# Nanobody substitutions against Bacteroidales FtsE

Target, the cell division ATP-binding protein FtsE from Bacteroidales: MLINIENISISRDRKTVLSNVNFHADEGEFIYLTGKVGTGKSTFLKTLYAEVPVESGNAEILDYNLNKIKRSKVQELRRKIGIVFQDFQLLSDRTVYENLNFVLKSVKWKKQERKNRINEVLSMVGMEEKISSFPHELSGGEQQRVSIARALLNNPRIILADEPTGNLDSESSAVVMDILRKISEQGTTIIMSTHNLSLLIDYPGVVYECHDGKLEEKQDK

Starting nanobody (VHH), numbered sequentially rather than by an antibody scheme: QVQLVESGGGLVQPRGSLRLSCAASGFTVRRAGMSWYRQAPGKEREMVSTIFRFGNGTNYSDSVKGRFTISRDNAKNTVYLHMNSLKPEDTAVYYCNAVYRGKNPWGQGTQVTVSS

Computed backbone of the complex, before any changes:
């Protein structure tokens, strides 16, 4: 079990957003967080990333205890997690290569290993021919594929994706979903937030709904 | 590889009881969302009951609450639907369904007929 969360409360700005939260994830699962905007989906993802503290209950992720986790352990945990943002968050003054290389330098990969890994992840998302492009030269769908490549760089066990198709048209959304699905089939656990329930028709997975201060598992459909 | 096989359907008198079984292979039922659906002739398939992964609870449609109980036997890798106080409107083909690692298998279905 990669994630085991039992009876925690999650707060933002000293206000409880979710209470009595139970959440479980195994390796290679594809998990949706659903619900209306502002119901706690992003706050829950930040809790998994150790950005929002856990003070009560039990919360274990990748063999780390989130309760009163030390800063050095937070950094170790985060190196095992990839993040995909709705707004991509690519560095606009740098090429695709430079965006990805910056990440690998920060986790101390050697130069030749970085070059090889960058080519590998760009191929996985179909962006190898855009390696020298700047973000403004890319469509939203292309930027999101580069963002997914960035999330893959350090061989994460878990990818957290916050509305990864929220800024994309239907065709670009399908390409992104196919990529994320293939990553999960290869063993990486995907946890993505979305308000677009139509995705569940073609891409079934585990569903948790944020509603009325709760996060509860729901049937798919 | 991944397979669901339903059994236990049949003809029953009103107010009678029946137990359906869904035997799973290729995955562990504790790790999957397991559901029963039913479809009466000329109607759309509808959810009856769900038992969530890892003991995270159960859910029932309003039409069966208090009469039906879903349960799981991890040792036999089997999910049950205990149906009590059966009514003619419960007559349908009952299907087992799972959600496991992006797969959504269905069983072949088992007929339940409640005589009027």
């Amino acid at each position: 079990m990669l994630i085991n969360i039992e009876n925690i409360s999650i707060s933002r700005d000293r206000k409880t957003v979710l209470s009595n939260v139970n959440f479980h994830a195994d390796e290679g699962e594809f998990i949706y967080l659903t619900g209306k905007v502002g119901t706690g989906k992003s706050t829950f993802l930040k809790t998994l990333y150790a950005e929002v503290p856990v003070e009560s209950g039990n919360a274990e992720i990748l063999d780390y205890n989130l309760n009163k986790i030390k800063r050095s352990k937070v950094q170790e945990l985060r190196r095992k997690i990839g993040i995909v943002f709705q707004d991509f968050q690519l560095l606009s003054d740098r090429t695709v290569y430079e965006n990805l290389n910056f990440v690998l330098k920060s986790v101390k990969w050697k130069k030749q290993e970085r070059k090889n890994r960058i080519n590998e992840v760009l191929s996985m998302v179909g962006m190898e021919e855009k390696i020298s492009s700047f973000p403004h030269e890319l469509s939203g769908g292309e930027q999101q594929r580069v963002s997914i490549a960035r999330a893959l760089l350090n061989n994460p066990r878990i990818i957290l994706a916050d509305e990864p198709t929220g800024n994309l048209d239907s065709e670009s959304s399908a390409v992104v979903m196919d990529i994320l699905r293939k990553i999960s089939e290869q063993g990486t656990t995907i946890i993505m937030s979305t308000h677009n329930l139509s995705l569940l028709i073609d891409y079934p997975g585990v569903v948790y709904e944020c509603h009325d201060g709760k996060l509860e598992e729901k049937q798919d459909k | 590889q991944v397979q669901l096989v339903e059994s236990g359907g049949g003809l029953v008198q009103p107010r009678g009881s029946l137990r359906l079984s869904c035997a799973a292979s290729g995955f562990t039922v504790r790790r999957a969302g397991m559901s029963w659906y039913r479809q009466a002739p000329g109607k759309e398939r509808e959810m009856v009951s769900t038992i969530f992964r890892f003991g995270n609870g159960t859910n029932y449609s309003d039409s069966v609450k208090g009469r039906f109980t879903i349960s799981r036997d991890n040792a036999k890798n089997t999910v049950y639907l205990h149906m009590n106080s059966l009514k003619p409107e419960d007559t349908a083909v009952y299907y087992c369904n799972a959600v496991y690692r992006g797969k959504n298998p269905w069983g072949q279905g088992t007929q339940v007929t409640v005589s009027s």

All structures and outcomes here are unverified predictions, computed from a structural model rather than measured.

Mutant 1. Phe52→Leu in the binder's CDR2 produced weaker predicted binding than the reference (the best design so far, here the starting nanobody). Phe52 had rested against target Glu217, Lys218 and Gln219. Leucine no longer reached Gln219, and binder Asn56 lost its hydrogen bond to target His24. The broad aromatic ring probably covered this stretch better.

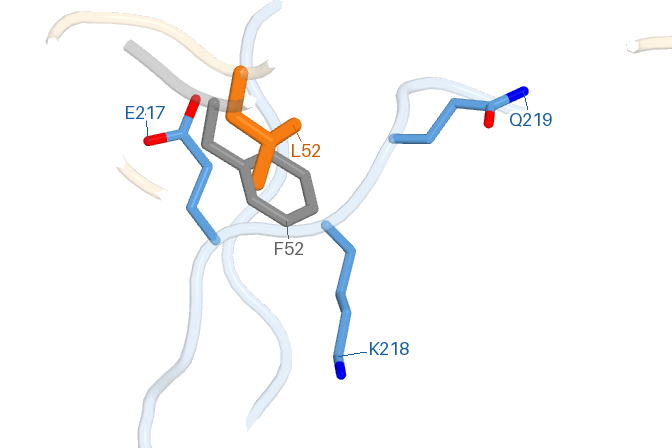
Phe52→Leu, with the old side chain in gray, the new one in orange and target Glu217, Lys218 and Gln219 in blue. Each close-up shows one of several predicted models, with close polar atoms joined by dashes; some don't hold up in repeat predictions, and the text doesn't count them.

Mutant 2. Given Val99→Ile in CDR3, the mutant was expected to surpass the reference in binding. Valine and isoleucine each sat against Gly205 in a target loop, so the contacts did not explain the gain. Glycine leaves its backbone exposed, and the extra carbon may have fitted against it more snugly. This mutant became the reference.

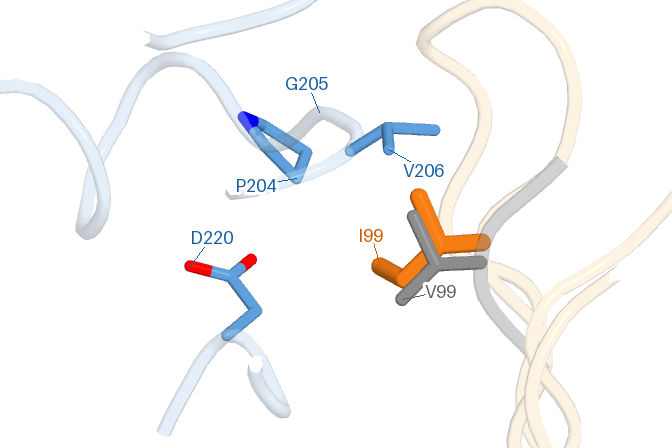
Val99→Ile, shown with target Pro204, Gly205 and Val206.

Mutant 3. Once Arg53→Pro was made in CDR2, the predicted interaction was severely undermined, and no reliable pose emerged. Arg53 had formed salt bridges with target Glu29 and Glu217, hydrogen-bonded to Tyr208 and the backbone of His24, and leaned on Glu29 and Val206. Proline has neither the charge nor the hydrogen-bond donors for this acidic site.

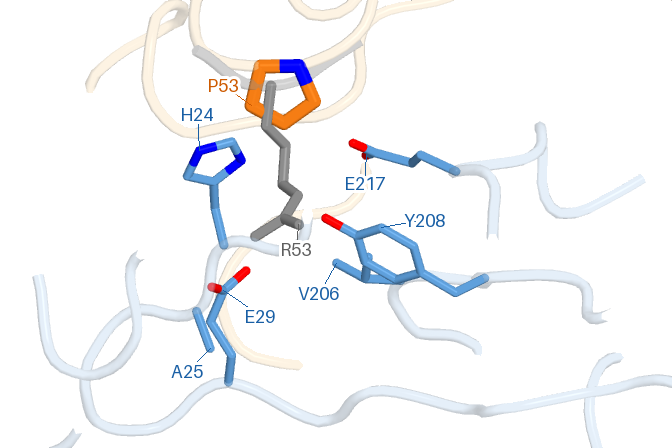
Arg53→Pro, overlaid on the reference pose, with target His24, Glu29, Tyr208 and Glu217.

Mutant 4. In terms of predicted binding, Arg53→Ser was a large step backward from the reference. Again the model could not place the binder with confidence. Serine is polar and spares the backbone proline's constraint, which suggested that the main problem was losing arginine's reach and its charge pairing with the target's glutamates.

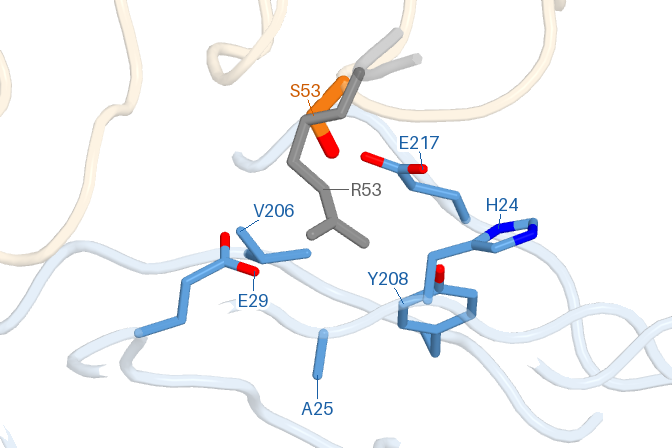
Arg53→Ser, overlaid on the reference pose, with target Glu29, Val206, Tyr208 and Glu217.

Mutant 5. Gly102→Thr in CDR3 amounted to a major upgrade to predicted binding. Glycine had offered only a backbone hydrogen bond to target Arg181. Threonine kept that bond and added packing against the target's strand residue Phe30 and helix residues Arg181 and Glu185. A compact side chain with both a methyl and a hydroxyl plausibly suited this partly aromatic, partly charged surface. The mutant, carrying Ile99 and Thr102, became the reference.

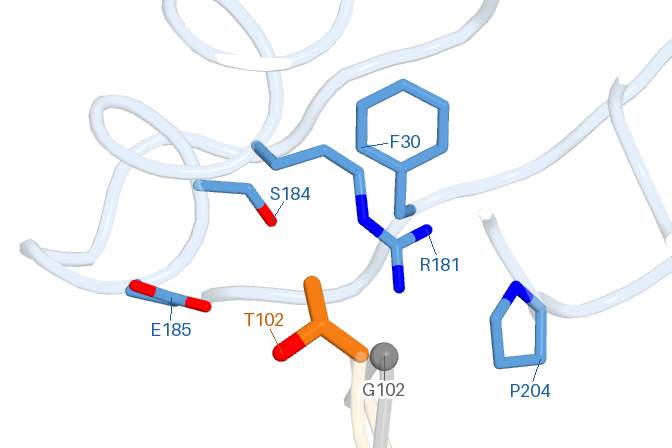
Gly102→Thr, shown with target Phe30, Arg181 and Glu185.

Mutant 6. For binding to the target, Arg53→Gln was predicted to be highly detrimental. No dependable pose was found. Glutamine is fairly long and can donate hydrogen bonds, but it is neutral and shorter than arginine, so it presumably could not replace the salt bridges to target Glu29 and Glu217.

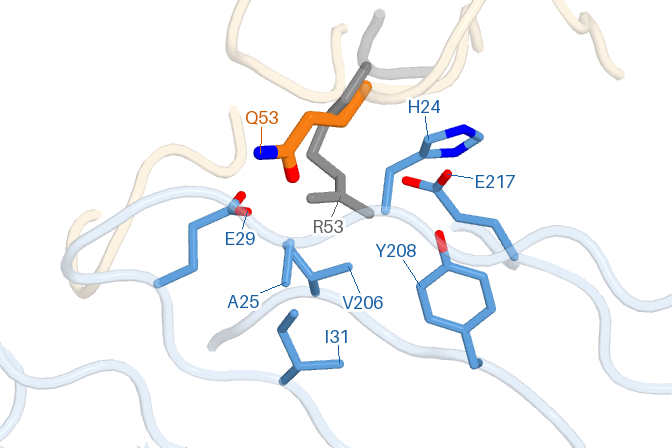
Arg53→Gln, overlaid on the reference pose, with target His24, Glu29, Tyr208 and Glu217.

Mutant 7. Phe52→Gly produced far weaker predicted binding than the reference. With the ring that had covered target Glu217, Lys218 and Gln219 removed, the binder's placement became uncertain. The loss was greater than with leucine, consistent with a need for bulk here, although glycine may also have loosened CDR2.

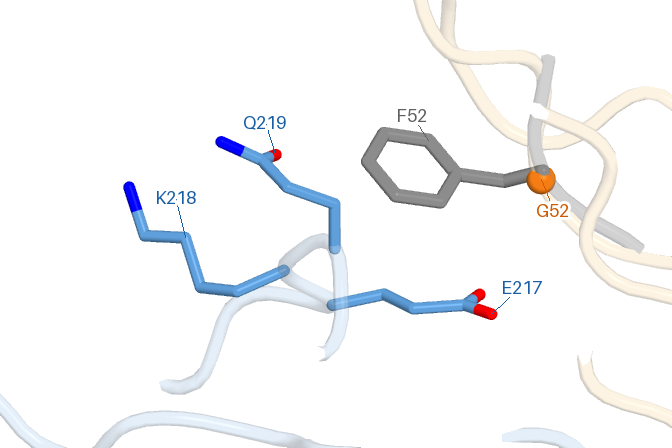
Phe52→Gly, overlaid on the reference pose, with target Glu217, Lys218 and Gln219.

Mutant 8. Given Asn56→Ser in CDR2, the mutant was expected to roughly equal the reference in binding. Asn56 had hydrogen-bonded to His24 and Glu217, both on target strands. The shorter serine kept only the bond to Glu217, so the link to His24 appeared dispensable. The reference retained Asn56.

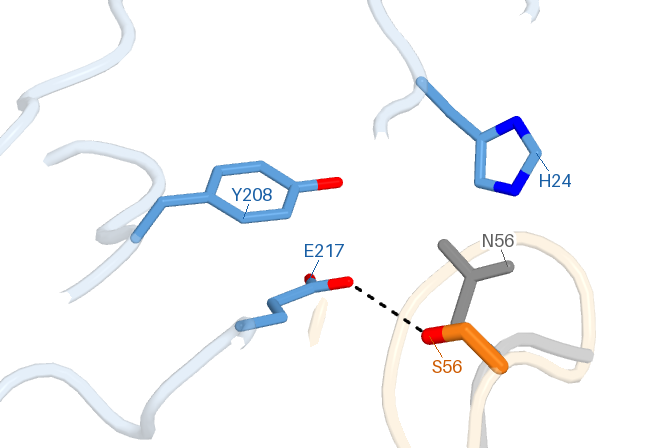
Asn56→Ser, shown with target His24, Tyr208 and Glu217.

Mutant 9. Once Thr102→Pro was made, the modelled interaction was greatly weakened, leaving no trustworthy pose. Threonine had nestled against target Phe30, Arg181 and Glu185, with its backbone bonded to Arg181. Proline's rigid ring may have been incompatible with the CDR3 shape that supported those contacts, a shape that glycine and threonine could both adopt.

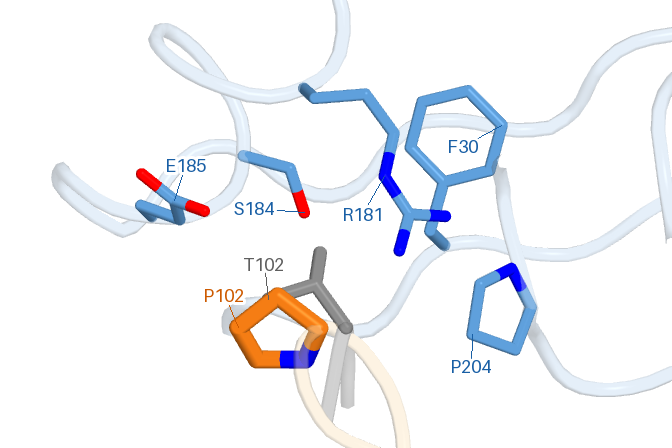
Thr102→Pro, overlaid on the reference pose, with target Phe30, Arg181 and Glu185.

Mutant 10. In terms of predicted binding, Phe54→Trp in CDR2 was a substantial setback from the reference. Phe54 had lain against target Met1, His24 and Asp26. Tryptophan kept Met1 and His24 but lost Asp26, the pose shifted, and binder Asn56 lost its hydrogen bonds to target His24 and Glu217. The larger ring apparently could not fit without displacing the binder.

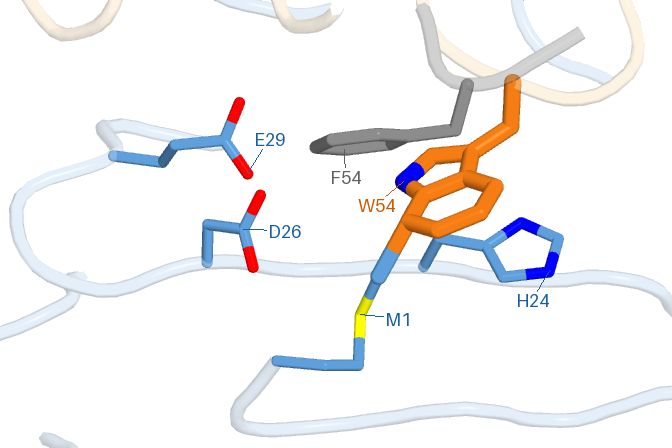
Phe54→Trp, shown with target Met1, His24 and Asp26.

Mutant 11. Arg101→Ala in CDR3 counted as a downgrade to predicted binding. Arg101 had hydrogen-bonded to the backbone of target Glu27 and lain along Gly28 and Glu29. Alanine only grazed Gly28, Glu29, Phe30, Pro204 and Gly205. Binder Thr102 gained a hydrogen bond to target Glu185, but this evidently did not make up for losing a long, basic side chain beside an acidic loop.

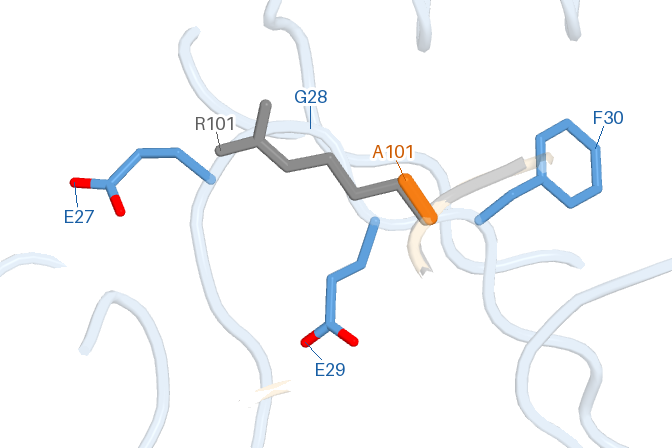
Arg101→Ala, shown with target Glu27, Gly28, Glu29 and Phe30.

Mutant 12. For binding to the target, Phe54→Gly was computed to be very detrimental. Glycine lost the packing on target Met1 and Asp26 and only brushed His24, while binder Asn56 again lost its bonds to target His24 and Glu217. Binder Arg53 made new contacts with target His24, and binder Thr102 bonded to target Glu185, without rescuing the mutant. Together with the tryptophan result, this suggested a site sized for phenylalanine.

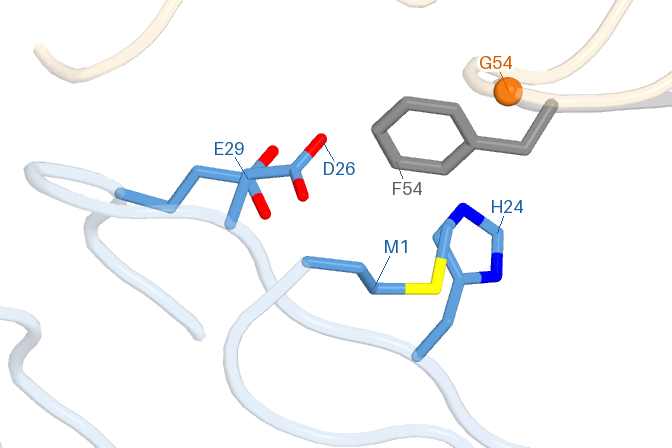
Phe54→Gly, shown with target Met1, His24 and Asp26.

Mutant 13. Ile99→Tyr produced much weaker predicted binding than the reference, in which Ile99 by then touched both Gly205 and Val206 of the target. Tyrosine left those residues and met Pro204 instead. The spot seemed to suit a branched aliphatic side chain, with isoleucine filling it better than valine and the long aromatic ring unable to settle there.

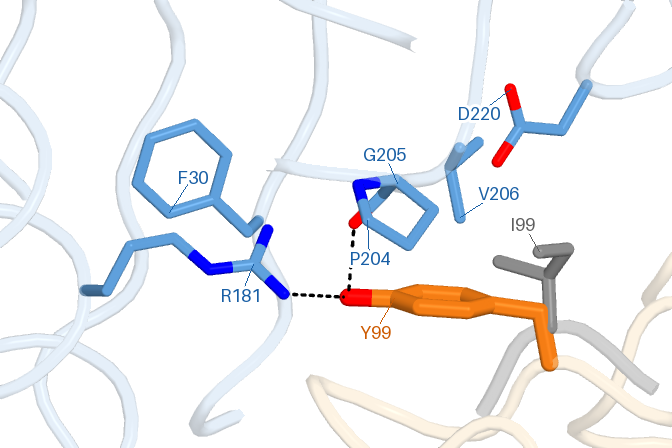
Ile99→Tyr, shown with target Pro204, Gly205 and Val206.

Mutant 14. Given Arg53→Tyr, the mutant was expected to fall far short of the reference in binding. The model did not settle on a convincing pose. Tyrosine offered bulk and a hydroxyl, but no positive charge for target Glu29 and Glu217. As with proline, serine and glutamine, the likely cause was the loss of arginine's network of salt bridges and hydrogen bonds.

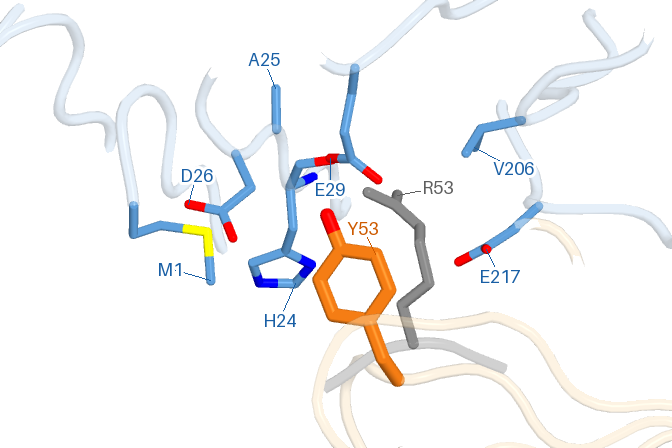
Arg53→Tyr, overlaid on the reference pose, with target His24, Glu29, Val206 and Glu217.

Mutant 15. Once Asn59→Gln was made in CDR2, the predicted interaction remained about as strong as in the reference. Asn59 had made no persistent contact with the target. The longer glutamine reached target Gln219, packing against it and hydrogen-bonding to its backbone. A bond to a loop near the chain end may have been worth little more than a bond to water. Asn59 was kept.

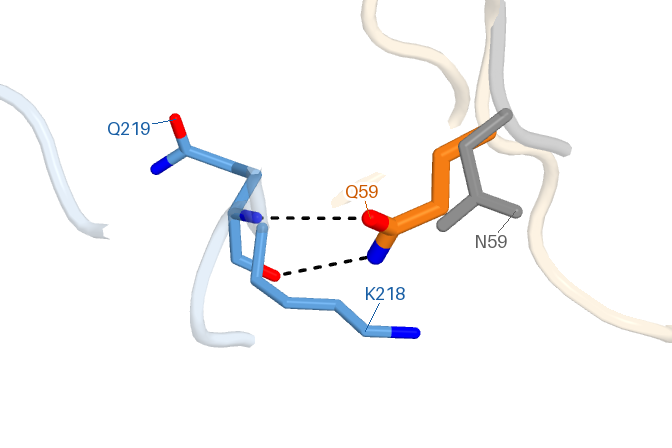
Asn59→Gln, shown with target Lys218 and Gln219.

Mutant 16. In terms of predicted binding, Asn104→His in CDR3 was a step backward from the reference. Asparagine and histidine each rested on target Pro204, so the contacts left the loss unexplained. The bulkier imidazole ring may simply have fitted less comfortably.

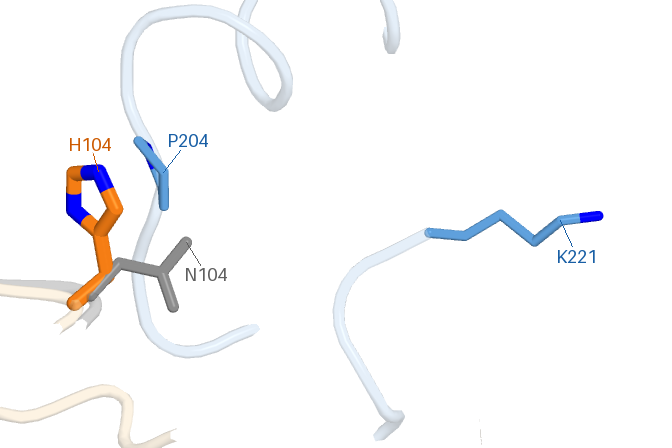
Asn104→His, shown with target Pro204 and Lys221.

Mutant 17. Asn56→Arg came out as a roughly neutral substitution for predicted binding. Arginine gave up the hydrogen bonds to target His24 and Glu217, but packed against His24 and formed a salt bridge with target Glu6. The exchange seemed about even and, like the serine result, pointed to a position tolerant of different polar side chains. Asn56 stayed in place.

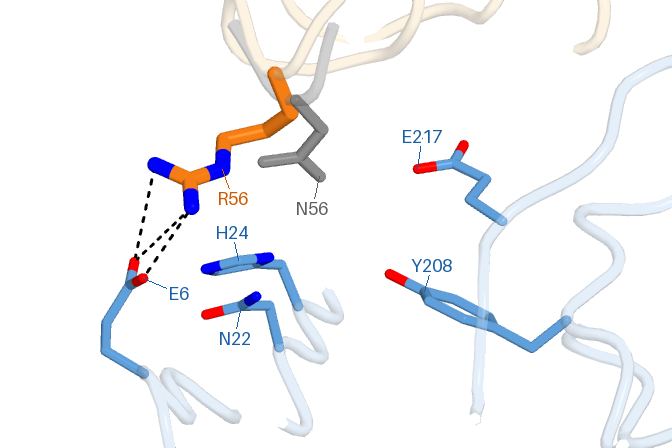
Asn56→Arg, shown with target Glu6, His24 and Glu217.

Mutant 18. For binding to the target, Asn59→Leu was predicted to be strongly detrimental, and the binder's position could not be modelled reliably. Since Asn59 had no lasting target contact to lose, the contacts gave no explanation. Asparagine and glutamine were both accepted, so a polar side chain may have been needed here, perhaps to support CDR2 itself.

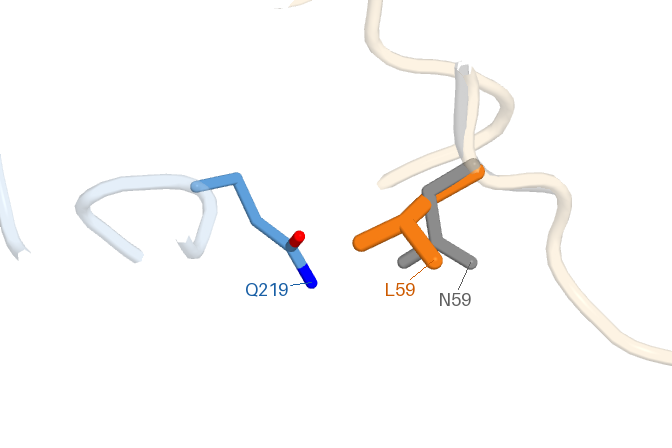
Asn59→Leu, overlaid on the reference pose, with target Gln219.

The best design overall was mutant 5, which combined Val99→Ile with Gly102→Thr. It was predicted to bind far better than the starting nanobody, and its interface was modelled with confidence.

Final sequence: QVQLVESGGGLVQPRGSLRLSCAASGFTVRRAGMSWYRQAPGKEREMVSTIFRFGNGTNYSDSVKGRFTISRDNAKNTVYLHMNSLKPEDTAVYYCNAIYRTKNPWGQGTQVTVSS

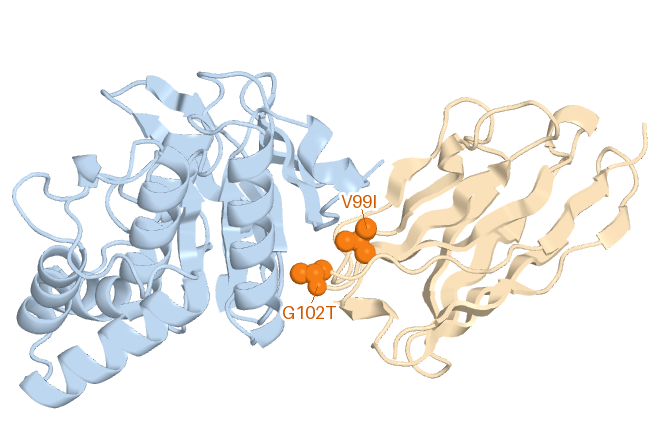
The final complex, with the target in pale blue, the binder in pale orange and the substituted side chains, Ile99 and Thr102, as orange spheres.

The predictions favored a binder that met this acidic face of FtsE with arginines and well-fitted packing. In CDR2, Arg53 appeared to be the anchor, pairing with target Glu29 and Glu217, and none of the neutral replacements tried could stand in for it. On either side, the model preferred Phe52 over the target's Glu217–Gln219 stretch and Phe54 against its Met1, His24 and Asp26. In CDR3, it favored isoleucine at 99 against target Gly205 and Val206, arginine at 101 along the target's Glu27–Glu29 loop, threonine at 102 against target Phe30, Arg181 and Glu185, and asparagine at 104 beside target Pro204. Binder Arg31, Tyr37 and Thr50 also contacted target Asp26, Lys221 and Gln219, respectively, but were never varied.

Binder positions 56 and 59 accepted the other polar residues tried, although new contacts there brought no predicted gain. The predictions argued against removing the arginine at 53 or 101, shrinking either phenylalanine, introducing bulkier rings at 54, 99 or 104, and placing proline at 102 or leucine at 59.